# Side-chain replacements at the interface of a minibinder and a DsrE family protein

The target was a DsrE family protein from Pseudomonadota, and the sequence used may represent one domain of it.

Target sequence: MRKAYLTAAAAAIAFGALVGSGAFAQQSTPAKHKVVYHINYAGGDQGKLYEAAMTNVQNHISAVGADKVDIKVVMHGLGLDMLTDAKSNDSIRNKINSLKNQQVSFQVCGIALERRKIDYKNLYDVSEGDIVPSGVAEIAKLQHQGYAYIKP

The binding site combined a largely nonpolar helical surface with neighboring loops and several basic side chains. A 63-residue minibinder lay across it, making contact through two helices.

Starting binder sequence: SNSSSSSESSEEQQEYLQPMRMMLEMSKEELEEYRQNGSGSPEEIEDLEDSIDYLEKYLAEHA

All structures and outcomes described here were computed rather than measured, so every effect on binding should be read as a prediction.

In the starting complex, binder Met20 and Met23 on helix 1 and Ser51, Tyr54 and Leu55 on helix 2 covered a patch formed by target Val136, Ala137, Ile139 and Ala140. Helix 1 also reached target His144, Tyr149 and Lys151, while helix 2 reached target His76, Leu78, Ile111 and Arg115. Each variant carried one or more binder replacements and was compared with the parent sequence, meaning the best design available at that point.

## The surface between target Arg115 and His144

Asp50Glu was predicted to weaken binding and was not kept. On helix 2, Asp50 had rested against target Ile111 while forming a salt bridge with target Arg115. Glutamate preserved the salt bridge but lay along the arginine and left the isoleucine. The shorter acid probably suited this position because it could pair charges and pack against Ile111 at once.

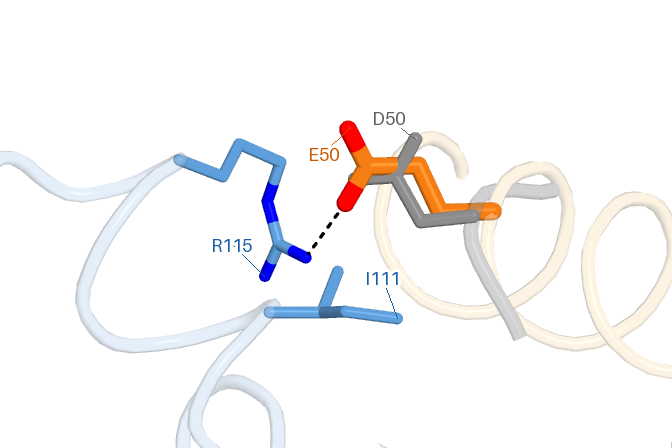
Asp50Glu is shown with the old side chain in gray, the new one in orange, and target Ile111 and Arg115 in blue. Throughout, dashed lines are the polar contacts of just the one model drawn; the text goes by what most predictions agree on, which may be fewer bonds.

Met23Ile+Tyr54Phe was computed to be strongly unfavorable, leaving the parent sequence unchanged. Binder Met23 had contacted target Val136, Ile139 and Ala140, and binder Tyr54 had covered target Ile111, Ser134 and Ala137. The variant could not be placed reliably on the target. Either the branching of isoleucine or the loss of the tyrosine hydroxyl might have disturbed the fit, but their effects were not separated.

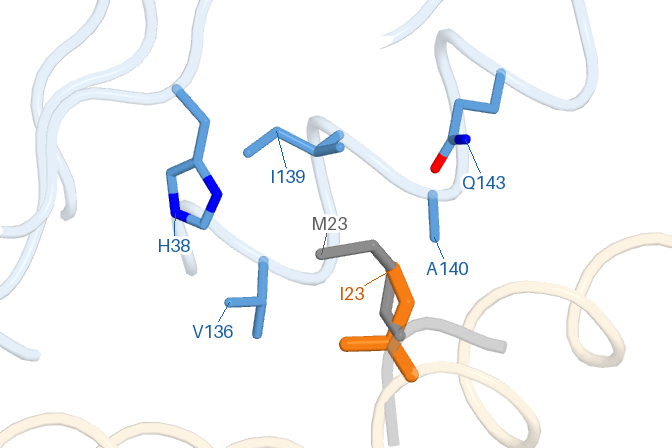
Met23Ile is shown with target His38, Val136, Ile139, Ala140 and Gln143.

Predicted affinity increased with Tyr16Leu, and this variant became the parent sequence. The tyrosine on helix 1 had packed against target His144, whereas leucine touched both His144 and target Lys141. A compact aliphatic side chain may have fitted more easily between the histidine ring and the hydrocarbon portion of the lysine.

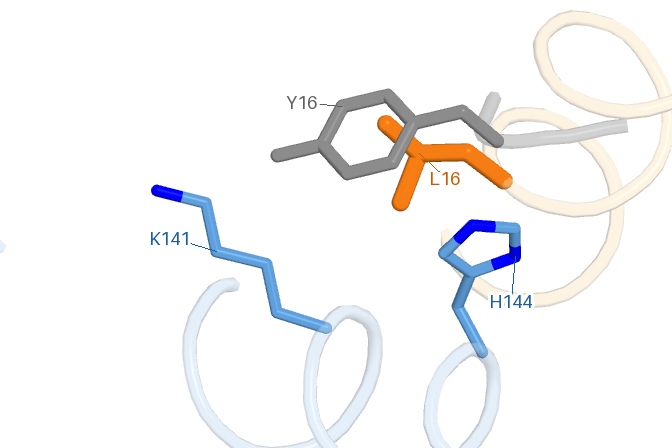
Tyr16Leu is shown beside target Lys141 and His144.

Glu25Gln+Glu46Leu was expected to enhance affinity, and both replacements were carried forward. Position 25 on helix 1 had no persistent target contact with either side chain, and position 46 on helix 2 lay against target Arg115 both before and after. The pair removed two negative charges from an acidic binder, but the contacts did not explain the gain or show which replacement supplied it.

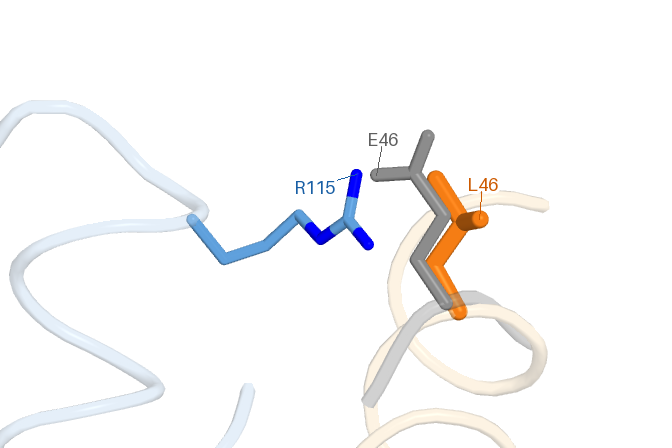
Glu46Leu is shown next to target Arg115.

With Leu16Thr, predicted affinity decreased, so leucine stayed. Both side chains packed against target His144, and threonine added a hydrogen bond to it. That bond apparently did not compensate for a smaller nonpolar surface or for threonine's lower tendency to form a helix.

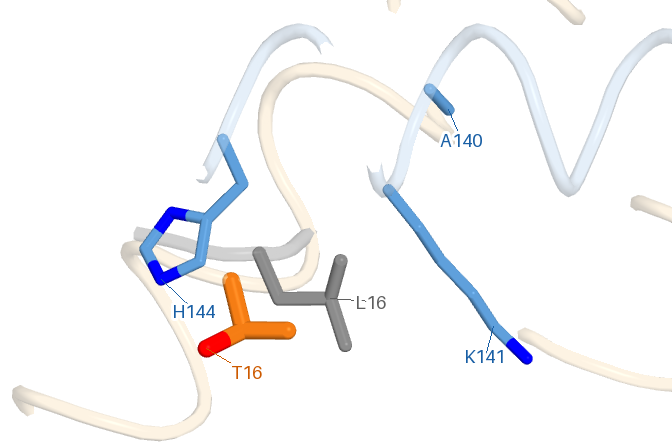
Leu16Thr is shown with target Ala140, Lys141 and His144.

## The nonpolar patch around target Val136 and Ala140

Glu43Leu+Tyr54Val+Leu55Met was predicted to weaken binding greatly and was discarded. In the parent sequence, these helix 2 residues spanned much of the site: Glu43 met target Leu78, Tyr54 met target Ile111, Ser134 and Ala137, and Leu55 met target Val136 and Ala137. No dependable bound structure emerged for the variant. Exchanging a broad aromatic ring for valine could have left a gap, although the other replacements may also have contributed.

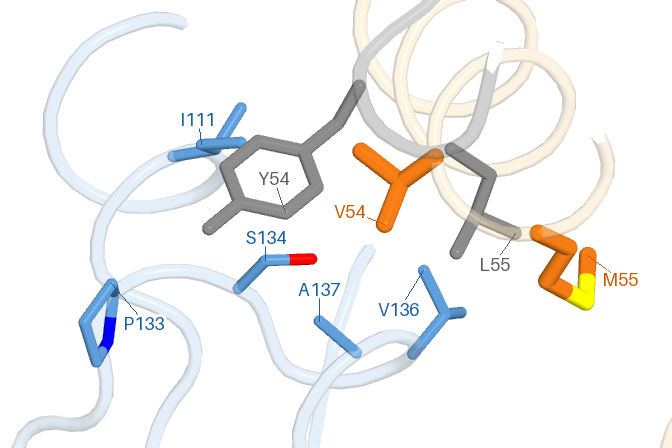
Tyr54Val and Leu55Met are shown with target Ile111, Pro133, Ser134, Val136 and Ala137.

Met23Tyr alone was expected to reduce affinity sharply, and methionine was retained. Its flexible chain had fitted against target Val136, Ile139 and Ala140, whereas the tyrosine variant had no well-defined position on the target. A rigid ring with a polar tip was probably hard to accommodate there. The earlier variant containing Ile23 was also consistent with a strict shape requirement.

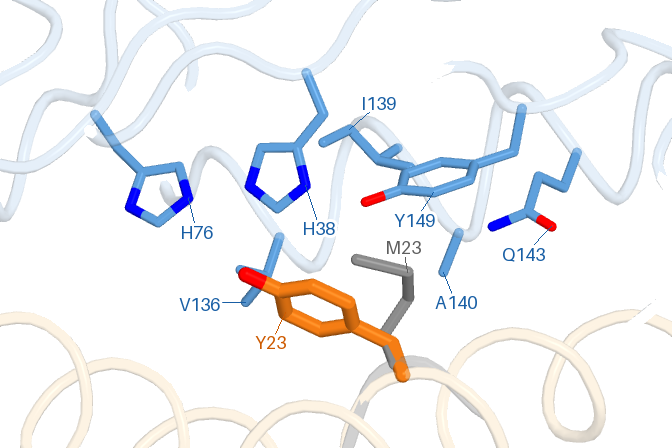
Met23Tyr is shown with the variant laid onto the earlier design's pose, near target Val136, Ile139, Ala140 and Tyr149.

Met20Gln+Leu46Asp was computed to be highly unfavorable and was not adopted. Binder Met20 had contacted target Ala137, Ala140 and Lys141, but glutamine kept only Ala140, adding a hydrogen bond to its backbone. Binder Asp46 scarcely reached target Arg115, against which leucine had rested. The binder also shifted, so that its Leu16 lost target His144 and its Pro19 lost target Ala140 and His144. Loosened packing along helix 1 was a plausible cause, though this variant could not apportion it between the replacements.

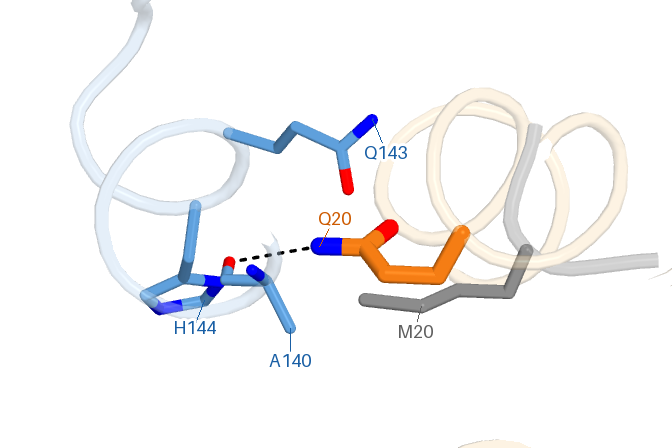
Met20Gln is shown with the old binder laid onto the new pose, alongside target Ala140, Gln143 and His144.

Ser27Thr+Glu29Asp+Ser51Asn left predicted affinity essentially unchanged, and the parent sequence stood. On helix 1, position 27 only grazed target Val136 and position 29 had no lasting contact, before or after replacement. On helix 2, Asn51 maintained serine's contact with Val136 and added a hydrogen bond to target Ser134. Such a bond may bring little when it merely takes the place of bonds to water.

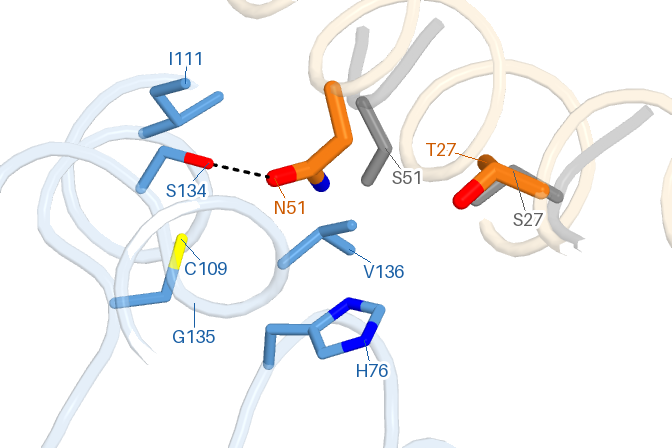
Ser51Asn and Ser27Thr are shown near target His76, Ser134, Gly135 and Val136.

## Target His76, Lys151 and the helix bearing His144

Predicted affinity decreased steeply with Asp47Thr, which was rejected. On helix 2, Asp47 had packed against target His76 and Gly77, hydrogen bonding to the histidine and to the glycine backbone. With threonine, the binder's placement became uncertain. A carboxylate can accept hydrogen bonds through two oxygens, and threonine's single hydroxyl probably could not reproduce this attachment to the loop.

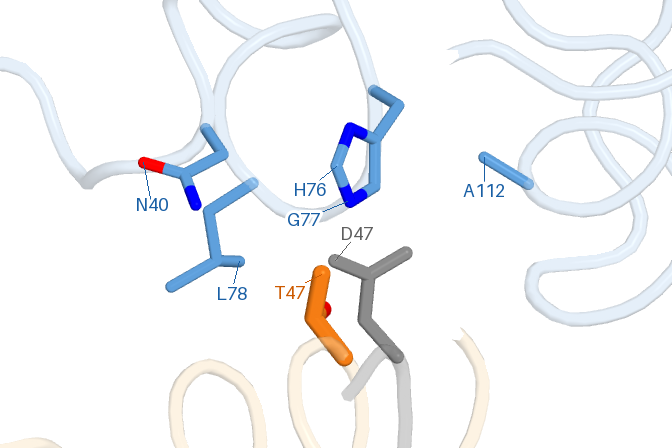
Asp47Thr is shown with target Asn40, His76, Gly77, Leu78 and Ala112.

Met20Gln+Glu30Lys was predicted to weaken binding severely, and neither replacement was kept. Binder Met20 had covered target Ala137, Ala140 and Lys141, while Glu30, farther along helix 1, had formed a salt bridge with target Lys151. The variant yielded no trustworthy complex. A polar amide on the nonpolar patch and a positive charge facing Lys151 were both plausible liabilities, but the cost of the charge reversal was not isolated.

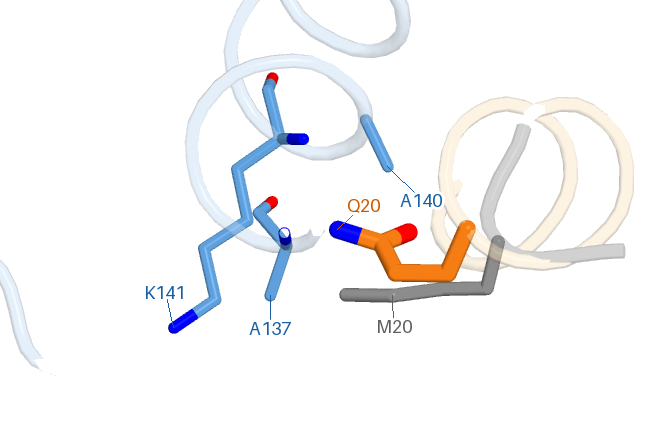
Met20Gln is shown with the variant laid onto the earlier design's pose, beside target Ala137, Ala140 and Lys141.

Glu12Asp was computed to be favorable and entered the parent sequence. Glutamate, early in helix 1, had made only marginal contact with target His144, whereas aspartate formed a hydrogen bond to it. Because the charge was unchanged, the benefit probably came from better placement of the carboxylate by the shorter chain.

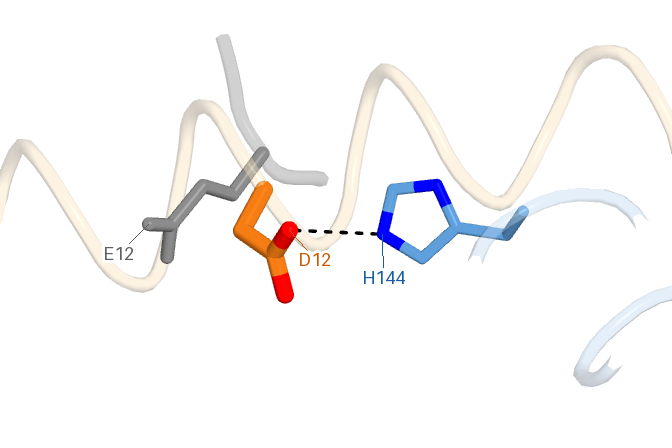
Glu12Asp is shown beside target His144.

Met20Gln on its own was expected to reduce affinity substantially, so methionine remained. Glutamine touched target Ala140 but gave up methionine's contacts with target Ala137 and Lys141. Elsewhere, binder Asp12 lost its hydrogen bond to target His144, binder Leu16 left Lys141, and binder Leu55 left Ala137. New contacts from binder Pro19 to target Gln143, and from binder Met22 and Met23 to target Tyr149, did not make up the difference. Met20 thus appeared to help seat both helices, and its loss could have sufficed to impair the two earlier variants containing Gln20.

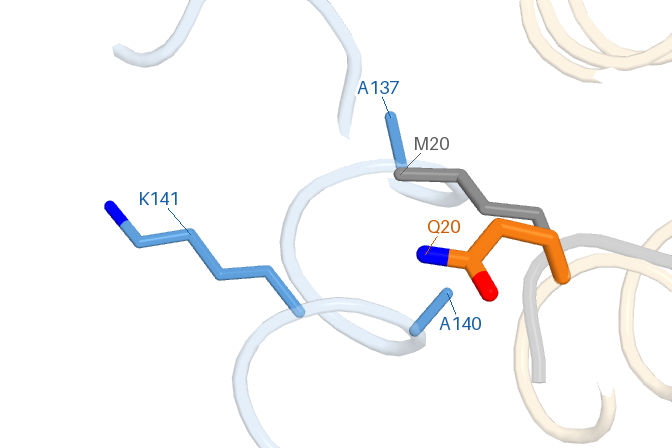
Met20Gln is shown with target Ala137, Ala140 and Lys141.

## The borders of the site at target Gln143, Leu78 and Arg115

Pro19Trp+Ser51Asn was computed to be roughly neutral and was not carried forward. On helix 1, tryptophan kept proline's contacts with target Ala140 and His144 and extended to target Gln143. Binder Asn51 stayed against target Val136 and hydrogen bonded to target His76, while binder Asp47 lost its packing against that histidine. Gains and losses may have canceled, or both replacements may have mattered little.

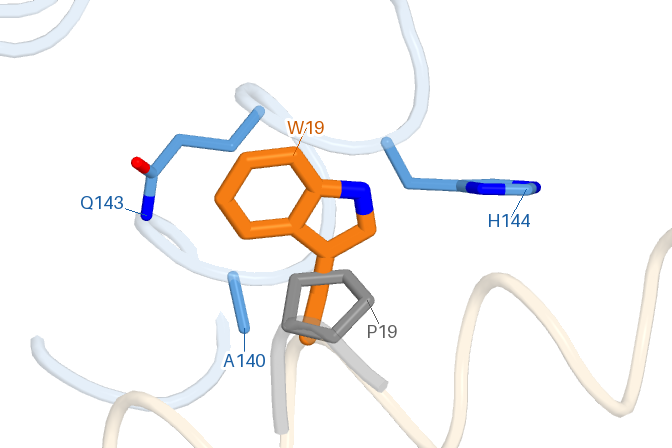
Pro19Trp is shown with the old binder laid onto the new pose, near target Ala140, Gln143 and His144.

For Asp50Leu+Ser51Gln, predicted affinity decreased markedly, and the parent sequence was retained. Binder Asp50 had engaged target Ile111 and Arg115, and binder Ser51 had sat against target Val136. The variant had no reliable binding orientation. Leucine could not form the salt bridge to Arg115, and glutamine may have been too long for a space that had tolerated serine and asparagine. Either change could have been responsible.

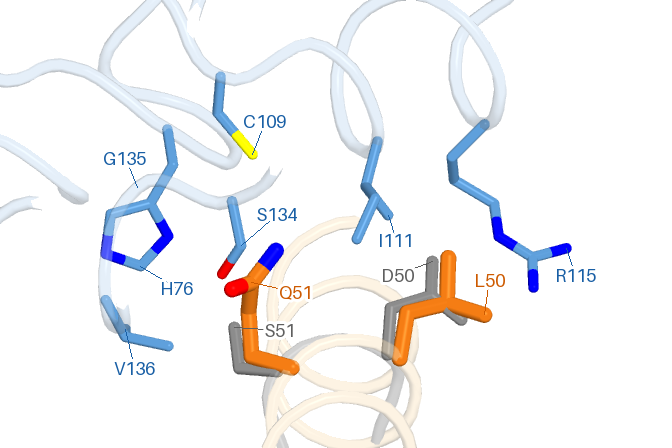
Asp50Leu and Ser51Gln are shown with the variant laid onto the earlier design's pose, near target His76, Ile111, Arg115 and Val136.

Pro19Met+Ser41Ile+Asp47Tyr was computed to be very unfavorable and was dropped. Binder Met19 touched target Ala140 and His144 as proline had, and position 41 in the binder's loop still only brushed target Leu78. Binder Tyr47 kept contact with target His76 and Gly77, including a hydrogen bond to the histidine, and spread onto target Cys109, Ile111, Ala112 and Arg115. However, it lacked aspartate's bond to the Gly77 backbone.

Binder Glu44 gained contact with Gly77 and a hydrogen bond to the Leu78 backbone, but binder Glu43 left Leu78, binder Asp50 left Ile111, and the salt bridge from binder Glu30 to target Lys151 disappeared. The bulky ring may have displaced interactions worth more than those it added, although its effect was not tested alone.

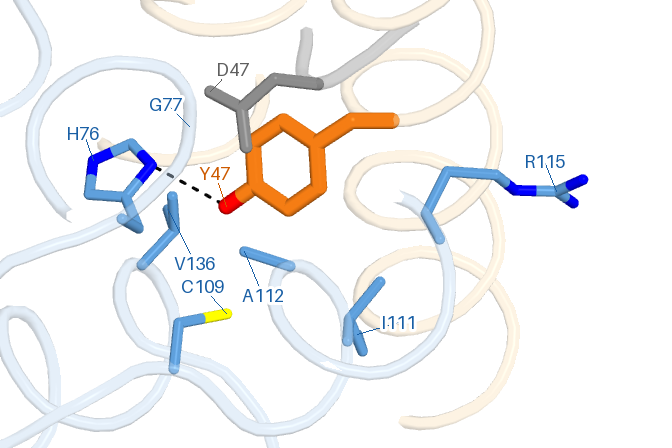
Asp47Tyr is shown among target His76, Gly77, Cys109, Ile111, Ala112 and Arg115.

Pro19Trp+Ser27Thr+Glu43Ile was predicted to strengthen binding, and all three replacements joined the parent sequence. Binder Trp19 again added target Gln143 to the contacts with Ala140 and His144, while Thr27, like serine, hardly touched target Val136. On helix 2, Ile43 kept glutamate's contact with target Leu78 and also reached target Arg116. A nonpolar side chain plausibly suited the leucine and the arginine's aliphatic stem. Trp19 and Thr27 had each appeared in neutral variants, which hinted at a role for Ile43, but their partners had differed and no single replacement could be credited.

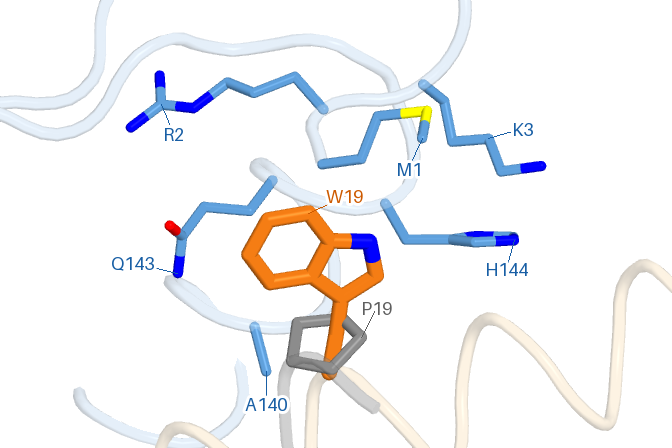
Pro19Trp is shown with target residues including Ala140, Gln143 and His144.

Leu46Ala had no appreciable effect on predicted affinity, and leucine was kept. Alanine still lay against target Arg115 as leucine had, suggesting that the larger side chain added little at this edge of the interface.

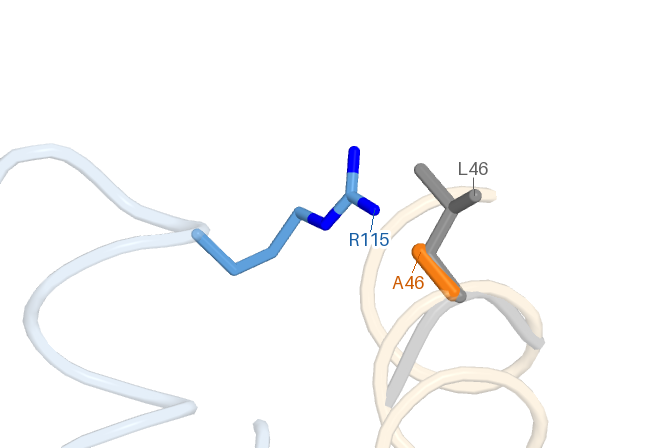
Leu46Ala is shown beside target Arg115.

Ser6Asn+Leu46Glu was expected to leave affinity about the same and was not adopted. Binder position 6, near the amino terminus, made no sustained target contact in either form, and the restored Glu46 packed against target Arg115 just as leucine had. Together with the alanine variant, this cautioned against attributing the earlier gain from Glu25Gln+Glu46Leu to leucine packing.

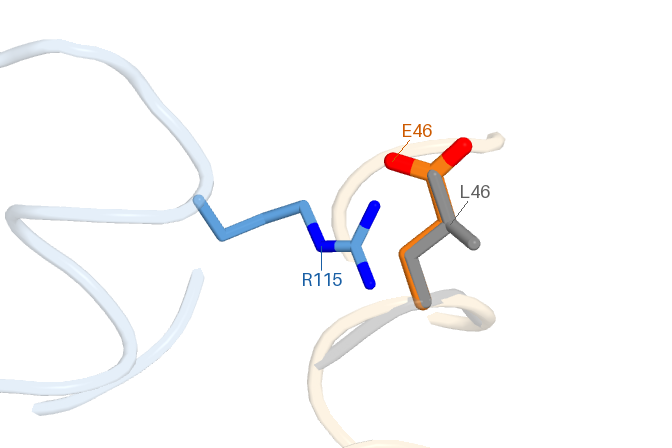
Leu46Glu is shown next to target Arg115.

## The complete interface

The best design overall carried Glu12Asp+Tyr16Leu+Pro19Trp+Glu25Gln+Ser27Thr+Glu43Ile+Glu46Leu. It was computed to be far more favorable than the starting binder, and its interface was modeled with confidence.

Final binder sequence: SNSSSSSESSEDQQELLQWMRMMLQMTKEELEEYRQNGSGSPIEILDLEDSIDYLEKYLAEHA

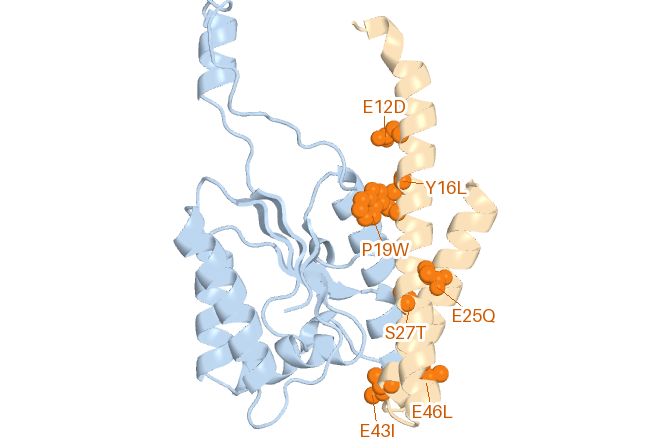
The whole final complex is shown with the target in pale blue, the binder in pale orange, and side chains that differ from the start as orange spheres.

The predictions favored a binder that covered the target's nonpolar patch, from Val136 to Ala140, with flexible methionines at positions 20 and 23. Binder Tyr54 and Leu55 completed that surface, although they were varied only in combinations, and serine or asparagine was acceptable at position 51. Around this core, the predictions favored short acidic side chains on the binder: Asp47 at target His76 and Gly77, Asp50 at target Ile111 and Arg115, and Asp12 at target His144. Binder Glu30 also paired with target Lys151 and hydrogen bonded to target Asn40 in the final model.

At the margins, the favored binder residues were leucine at position 16 and, as a set, Trp19, Thr27 and Ile43, while position 46 tolerated leucine, alanine or glutamate. The clearest choices to avoid were glutamine at binder position 20, tyrosine at 23 and threonine at 47, followed by threonine at 16 and glutamate at 50. Additional hydrogen bonds or contacts brought no predicted benefit when they came at the expense of the central packing or the acidic anchors.